Sequence edits to a minibinder for a Bacteroidota DUF1801 protein

The target was a DUF1801 domain-containing protein from a Bacteroidota bacterium. Its site combined an aromatic surface with loops rich in charged residues, and was addressed by a helical minibinder of 78 residues. All structures and binding outcomes were computed, and none has been tested experimentally.

Target sequence: MKFQDMPRQGKKMQNVSFRSVDELLEYLEGEELKMVEALRATIMQALPDCREKLSYQVPFYKINKNICFIWPGSVYWGEERTYKGVLVGFSYGGLFANQFNYFEKKNRKMVTMKLFEKPEDIDFNILKSYLFEAALFDKQFIQKK

Starting binder sequence: QSPAERRLLAFQMAIKVYELQEAFKKIRAAGGPSKAQVERVIDLRGDILTFALQLGDDPDLDDAPFDPAAVLRRARRQ

In silico complex, binder last:
Amino acid sequence: MKFQDMPRQGKKMQNVSFRSVDELLEYLEGEELKMVEALRATIMQALPDCREKLSYQVPFYKINKNICFIWPGSVYWGEERTYKGVLVGFSYGGLFANQFNYFEKKNRKMVTMKLFEKPEDIDFNILKSYLFEAALFDKQFIQKK
Amino acid sequence: QSPAERRLLAFQMAIKVYELQEAFKKIRAAGGPSKAQVERVIDLRGDILTFALQLGDDPDLDDAPFDPAAVLRRARRQ
């Protein structure tokens, strides 16, 4: 059992401080861990050129710019946990074509997201389709000379 | 992006951080989030991320204080 941080004086947006994605994985358990591990594996297999890093203490995946992120509910952004499961989003999802309407844009200009409560809720074939569309869209960000 | 456009985006982002603070106050007062409050929080976080991307910032909010003024100051540095 990992001891939760005591309430802090300086009101930070995150409840944790990880040095690596491996530390995040050690923190997670149960279905949340299963989902993050499966999503991570799928993303990295579909996009072997992407780089994984922590942003807001959760995994973000970047090629030229951000592609997508995996946000388990155990990592807060705000004062407390608000959902069970894993939120997955595409940073530029609102700007590329989407035949499946799987990740929701709502009123946002760019970010699309979906909350997965259980591992069986994840359609990995649709996820791969989004990953390939996002990577294709990302090519416009290649530096011009 | 003009400097004026960047200042507007930074201000809009700070407003969303403020709205997120207010949403959590209501959740605490209610003793836990309703389904609608969960959806509101997720939407606000998505709004903040969308503004950050428009500023060209890769999340300069990591390790930021949960405070609208701090967010505004960080957004101005870029």

Each step edited the baseline, meaning the best binder so far, and was compared with it.

With lysine in place of Gly46 and phenylalanine in place of Leu49, predicted affinity fell sharply. On the binder's second helix, Gly46 had grazed target Arg108, Val111 and Met113, while Leu49 lay against Tyr56, Phe69 and Trp77. The variant could not be placed reliably on the target. Crowding or repulsion from Arg108 may have contributed, and both edits were dropped.

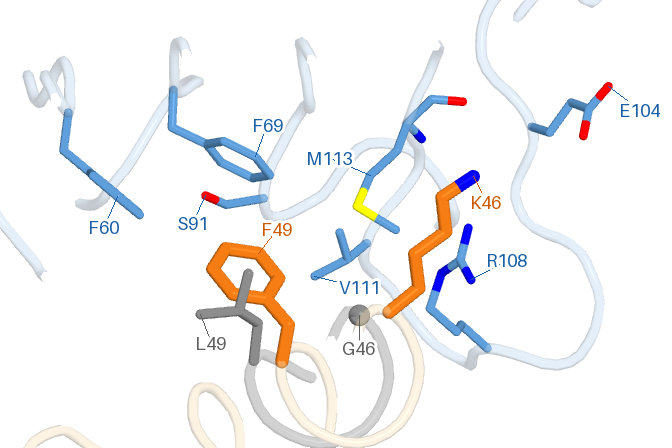
Lys46 and Phe49 overlaid on the earlier pose near target Phe69, Arg108 and Val111, with old side chains gray, new ones orange and target residues blue. Dashes in these pictures mark polar contacts in a single prediction; only those that persist from model to model count as bonds in the text.

For leucine in place of Phe24, in the first helix, predicted binding was up. Phenylalanine had rested on target Gly78, Glu80 and Thr82, whereas leucine only brushed Trp77, Gly78 and Thr82. Binder Leu20 gained packing against Trp77, although Val38 loosened from Thr82. The smaller side chain may have let the helix settle toward the tryptophan. This variant became the baseline.

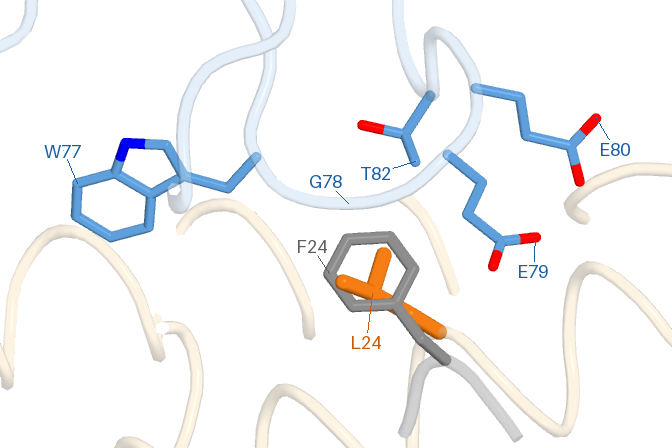
Leucine in place of Phe24, beside target Trp77, Gly78 and Thr82.

Glutamate in place of Gln54 and Ala69, with asparagine in place of Asp62, was about neutral for modeled binding. Binder Glu54 formed a salt bridge with target Lys109, and Glu69 reached Phe3. Binder Asn62 stayed on target Tyr56 but lacked aspartate's hydrogen bond to Gln14. Gains and losses may have canceled, and the baseline stood.

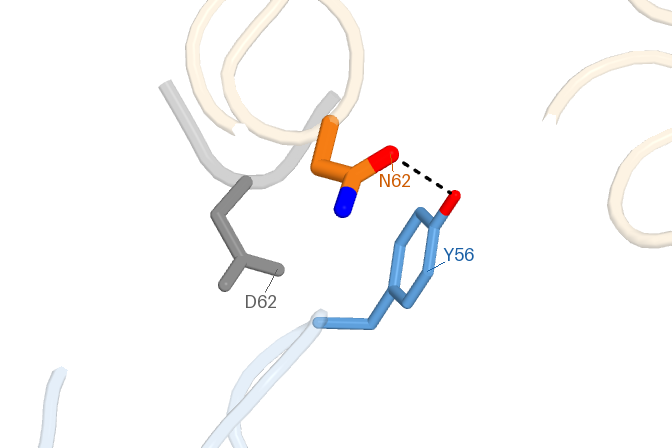
Asparagine in place of Asp62 near target Tyr56, with the old binder overlaid on the new pose.

Arginine in place of Lys25, glutamate in place of Asp62 and asparagine in place of Ala69 left predicted affinity essentially unchanged. Binder position 25 had no persistent contact either way. Binder Glu62 traded hydrogen bonds with target Gln14 and Tyr56 for one with Ser55, and Asn69 bonded to the backbone of target Phe3. The set was not kept.

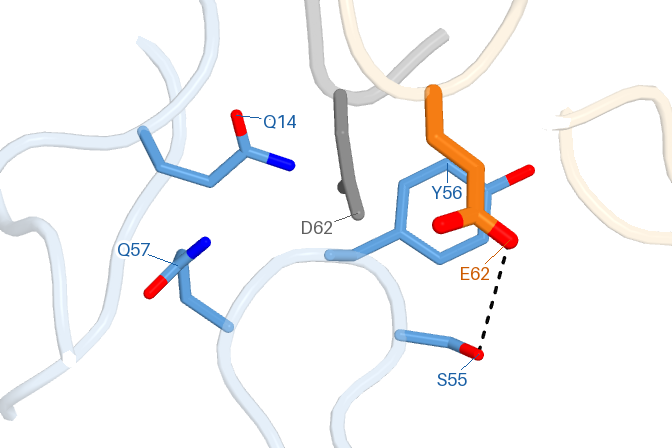
Glutamate in place of Asp62, near target Gln14, Ser55 and Tyr56.

When methionine was put in place of Leu61 and histidine in place of Phe66, the binder was predicted to bind worse. In the third helix, Met61 lost leucine's packing against target Met13 and Tyr56. In the following loop, His66 touched target Lys11 but lost the backbone hydrogen bond to it, along with packing on Met13 and Gly78. Either loss could explain the decline, and both edits were discarded.

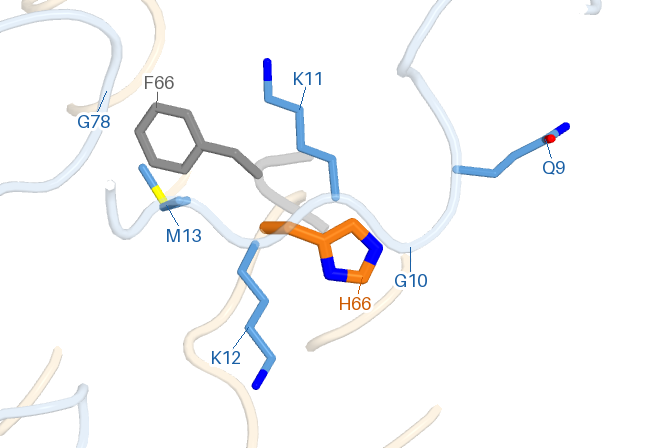
Histidine in place of Phe66, near target Lys11, Met13 and Gly78.

Following the introduction of tyrosine in place of Val38 and valine in place of Pro68, computed binding was greatly reduced. Binder Tyr38 packed more fully than valine against target Thr82 and Tyr83, but Leu49 lost contact with target Trp71. Binder position 68 remained off the interface. The contacts did not readily explain so large a drop, and the pair was rejected.

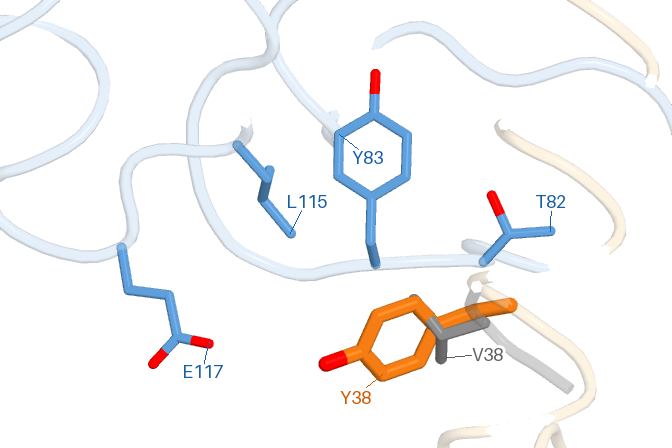
Tyrosine in place of Val38, beside target Thr82 and Tyr83.

With lysine in place of Arg28 and glutamine in place of Arg45, predicted affinity rose. Binder Lys28 lay against target Glu80, whereas arginine had paired with Glu79. Binder Gln45 gave up target Tyr83, kept its packing on Trp71 and Trp77, and hydrogen-bonded to Trp77. A neutral amide may suit this partly enclosed aromatic surface better than a charge, though neither edit was isolated. Both entered the baseline.

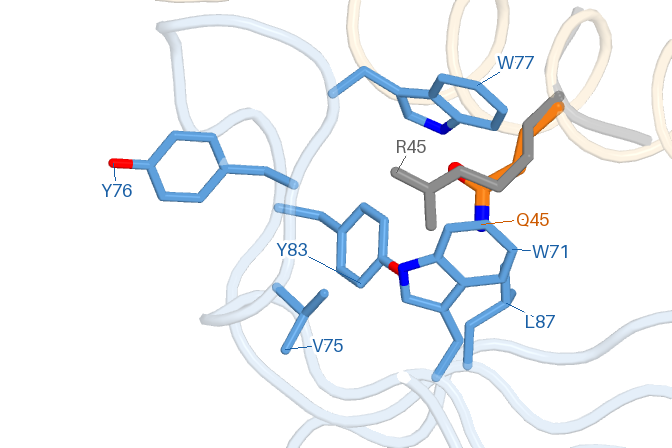
Glutamine in place of Arg45, among target Trp71, Trp77 and Tyr83.

For valine in place of Tyr18, leucine in place of Glu22 and tyrosine in place of Phe66, predicted binding was down. Binder Val18 lost tyrosine's contact with target Phe3, and position 22 made no lasting contact. Binder Tyr66 retained target Trp77 but, like histidine earlier, lost Met13, Gly78 and the backbone bond to Lys11. This suggested that a polar ring fits poorly there. None was retained.

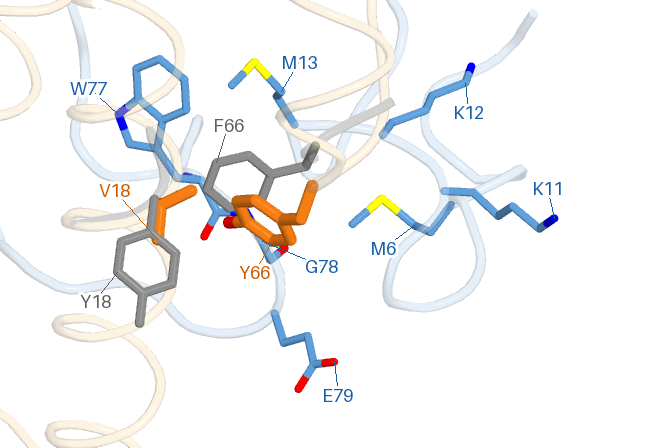
Tyrosine in place of Phe66 and valine in place of Tyr18, with target Lys11, Met13 and Trp77.

Threonine in place of Ile42, with valine in place of Leu61, was destabilizing for modeled binding. Binder Ile42 had packed against target Tyr83, Leu87 and Leu115, while the smaller, more polar threonine reached only Tyr83. Binder position 61 was marginal before and after, so an underfilled hydrophobic patch was the likelier cause. The baseline was unchanged.

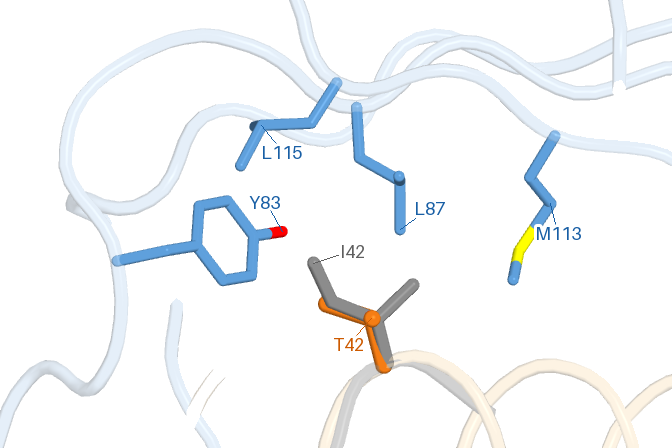
Threonine in place of Ile42, facing target Tyr83, Leu87 and Leu115.

Alanine in place of Leu20 decreased the binder's predicted affinity. Both side chains touched target Trp77, but a methyl group can cover little of an indole ring. Binder Leu49 also lost target Phe60 and Trp71, and new contacts from binder Asp60 to target Lys53 apparently did not compensate. Leucine was kept.

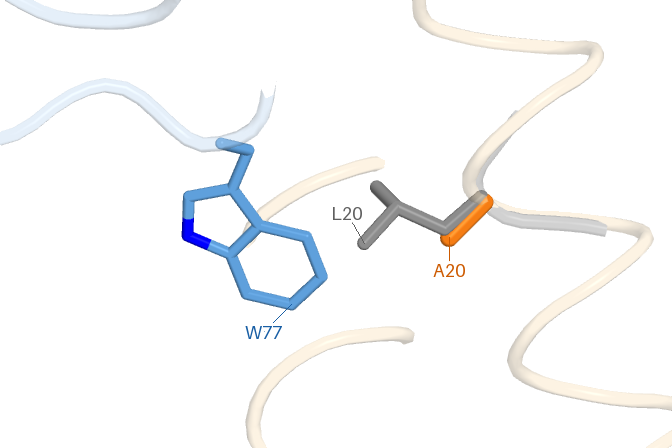
Alanine in place of Leu20, against target Trp77.

With alanine in place of Asp60, the binder was expected to bind about equally well. Neither side chain at this third-helix position held a contact with the target, consistent with the lack of effect. The baseline stood.

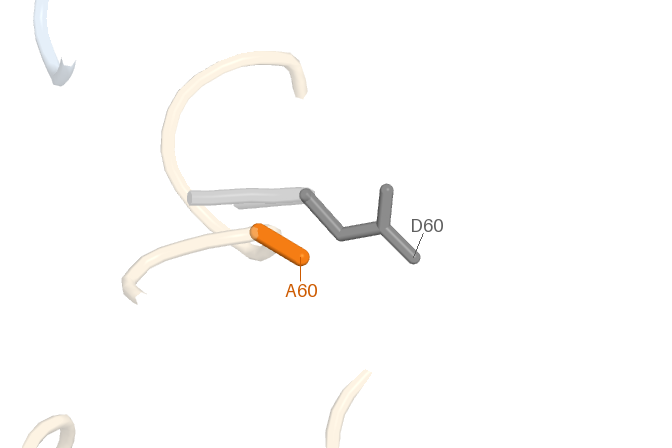
Alanine in place of Asp60, with no target residue close enough to be drawn.

Following the introduction of aspartate in place of Thr50, alanine in place of Asp60 and glutamate in place of Asp62, computed binding was enhanced. Binder Thr50 had hydrogen-bonded to the backbone of target Val111, and aspartate extended this bonding to Lys109 and Met110. A carboxylate is well suited to backbone NH groups in a basic loop. Binder Asp47 replaced Asp43 as the partner of target Arg108, Glu62 added a bond to target Ser55, and Ala60 made no contact. Asp50 was the most plausible contributor, but was not tested alone. All three were carried forward.

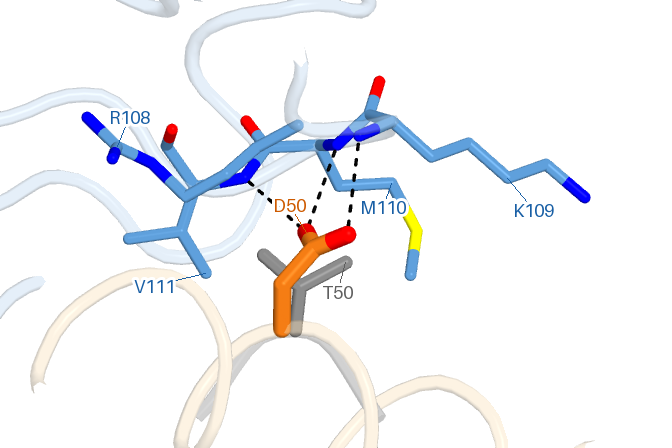
Aspartate in place of Thr50, beside target Arg108, Lys109, Met110 and Val111.

With phenylalanine in place of Leu49, this time alone, predicted affinity fell. The ring added target Phe60 and Trp77 to leucine's contacts with Tyr56, Phe69 and Trp71, but the binder shifted. Its Ile48 left target Trp77, and its Leu53 left Tyr92 and Met110. The larger residue seemed to fit only at its neighbors' expense, and leucine remained.

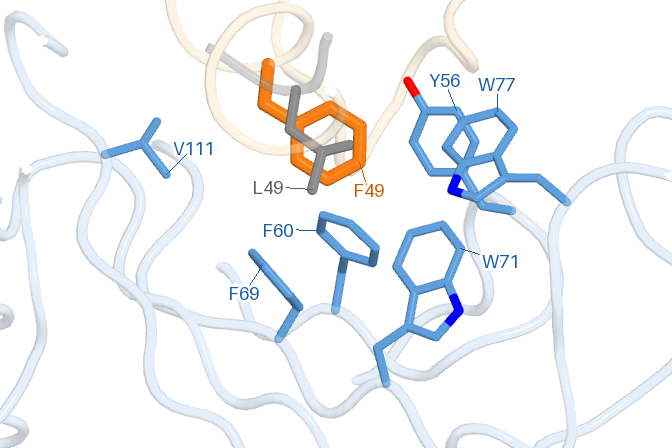
Phenylalanine in place of Leu49, among target Tyr56, Phe60, Phe69, Trp71 and Trp77.

For glutamate in place of Gln54, isoleucine in place of Pro59 and aspartate in place of Leu61, predicted binding was down. Binder Glu54 again paired with target Lys109, while Ile59 and Asp61 had no stable contacts. Binder Asp57 and Glu62 lost hydrogen bonds to target Asn66 and Ser55, respectively, perhaps because the third helix was disturbed. The set was dropped.

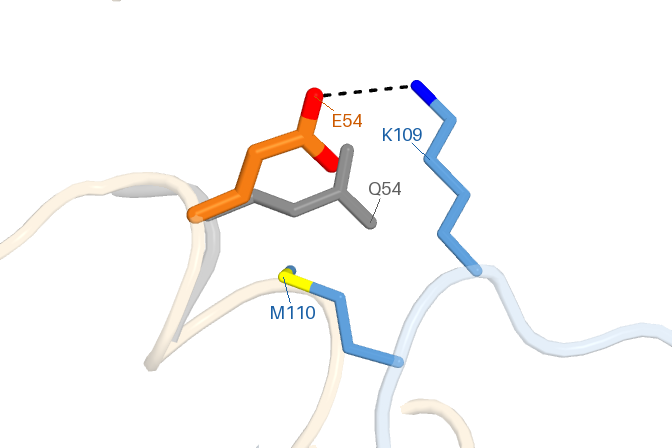
Glutamate in place of Gln54, beside target Lys109 and Met110.

Glutamate in place of both Gln21 and Ala69 was destabilizing for modeled binding. Neither binder position consistently touched the target before or after. Binder Pro33 lost target Thr82, and Glu62 lost its bond to the Tyr56 backbone, but the link to these edits was unclear. Neither was kept.

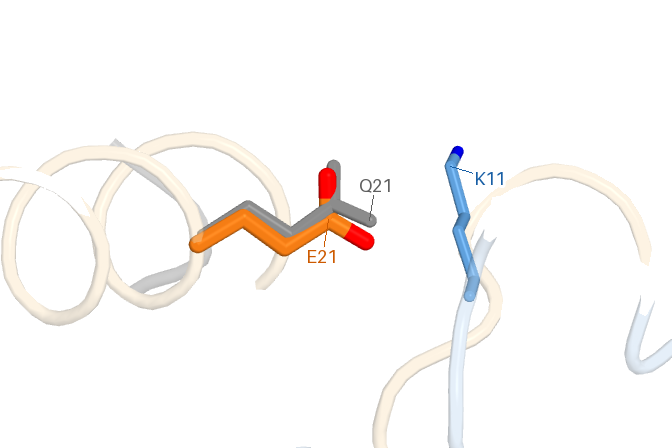
Glutamate in place of Gln21, near target Lys11.

Phenylalanine in place of Gln45 greatly decreased the binder's predicted affinity. The ring packed against target Trp77 and Tyr83 but lost Trp71 and could not make glutamine's hydrogen bond to Trp77. Binder Leu53 also left target Tyr92 and Met110. The position appeared to need a flexible polar side chain despite its aromatic surroundings, and glutamine stayed.

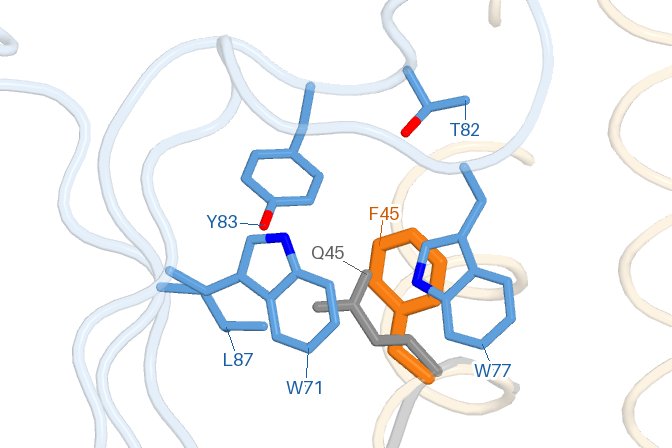
Phenylalanine in place of Gln45, near target Trp71, Trp77 and Tyr83.

The best design carried Leu24, Lys28, Gln45, Asp50, Ala60 and Glu62. Its interface was modeled with confidence, and its predicted binding was far better than that of the starting binder.

Final binder sequence: QSPAERRLLAFQMAIKVYELQEALKKIKAAGGPSKAQVERVIDLQGDILDFALQLGDDPALEDAPFDPAAVLRRARRQ

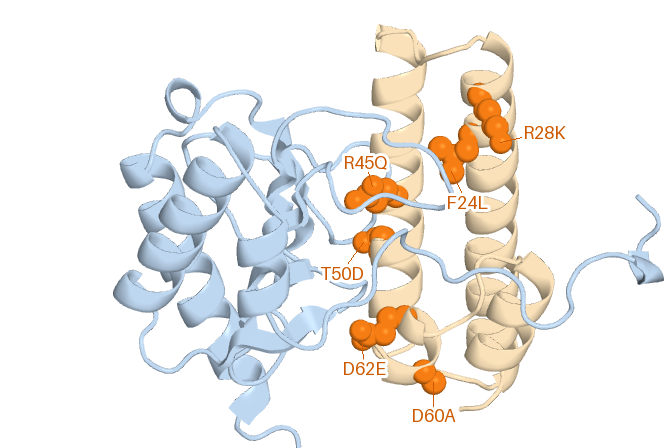
The final complex, with the target pale blue, the binder pale orange and side chains differing from the start as orange spheres.

Overall, the predictions favored aliphatic side chains on the target's hydrophobic surface: binder Leu20, Leu24 and Ile48 around Trp77, Ile42 on Tyr83 and Leu87, Leu49 on Tyr56, Phe69 and Trp71, and Leu53 on Tyr92 and Met110. The favored design also had Phe66 against target Met13, Trp77 and Gly78. Its polar anchors, introduced only in combined edits, were a neutral amide at 45 for target Trp77, a short carboxylate at 50 for the backbone of Lys109 to Val111, lysine at 28 by Glu79 and Glu80, and glutamate at 62 for Ser55 and Tyr56.

The predictions argued against phenylalanine at binder positions 24, 45 and 49 and against shrinking Leu20. Less certainly, they disfavored a small polar residue at 42, polar rings at 66, tyrosine at 38 and lysine at 46. Extra contacts at an edited position were not enough, particularly when the second helix lost its packing elsewhere.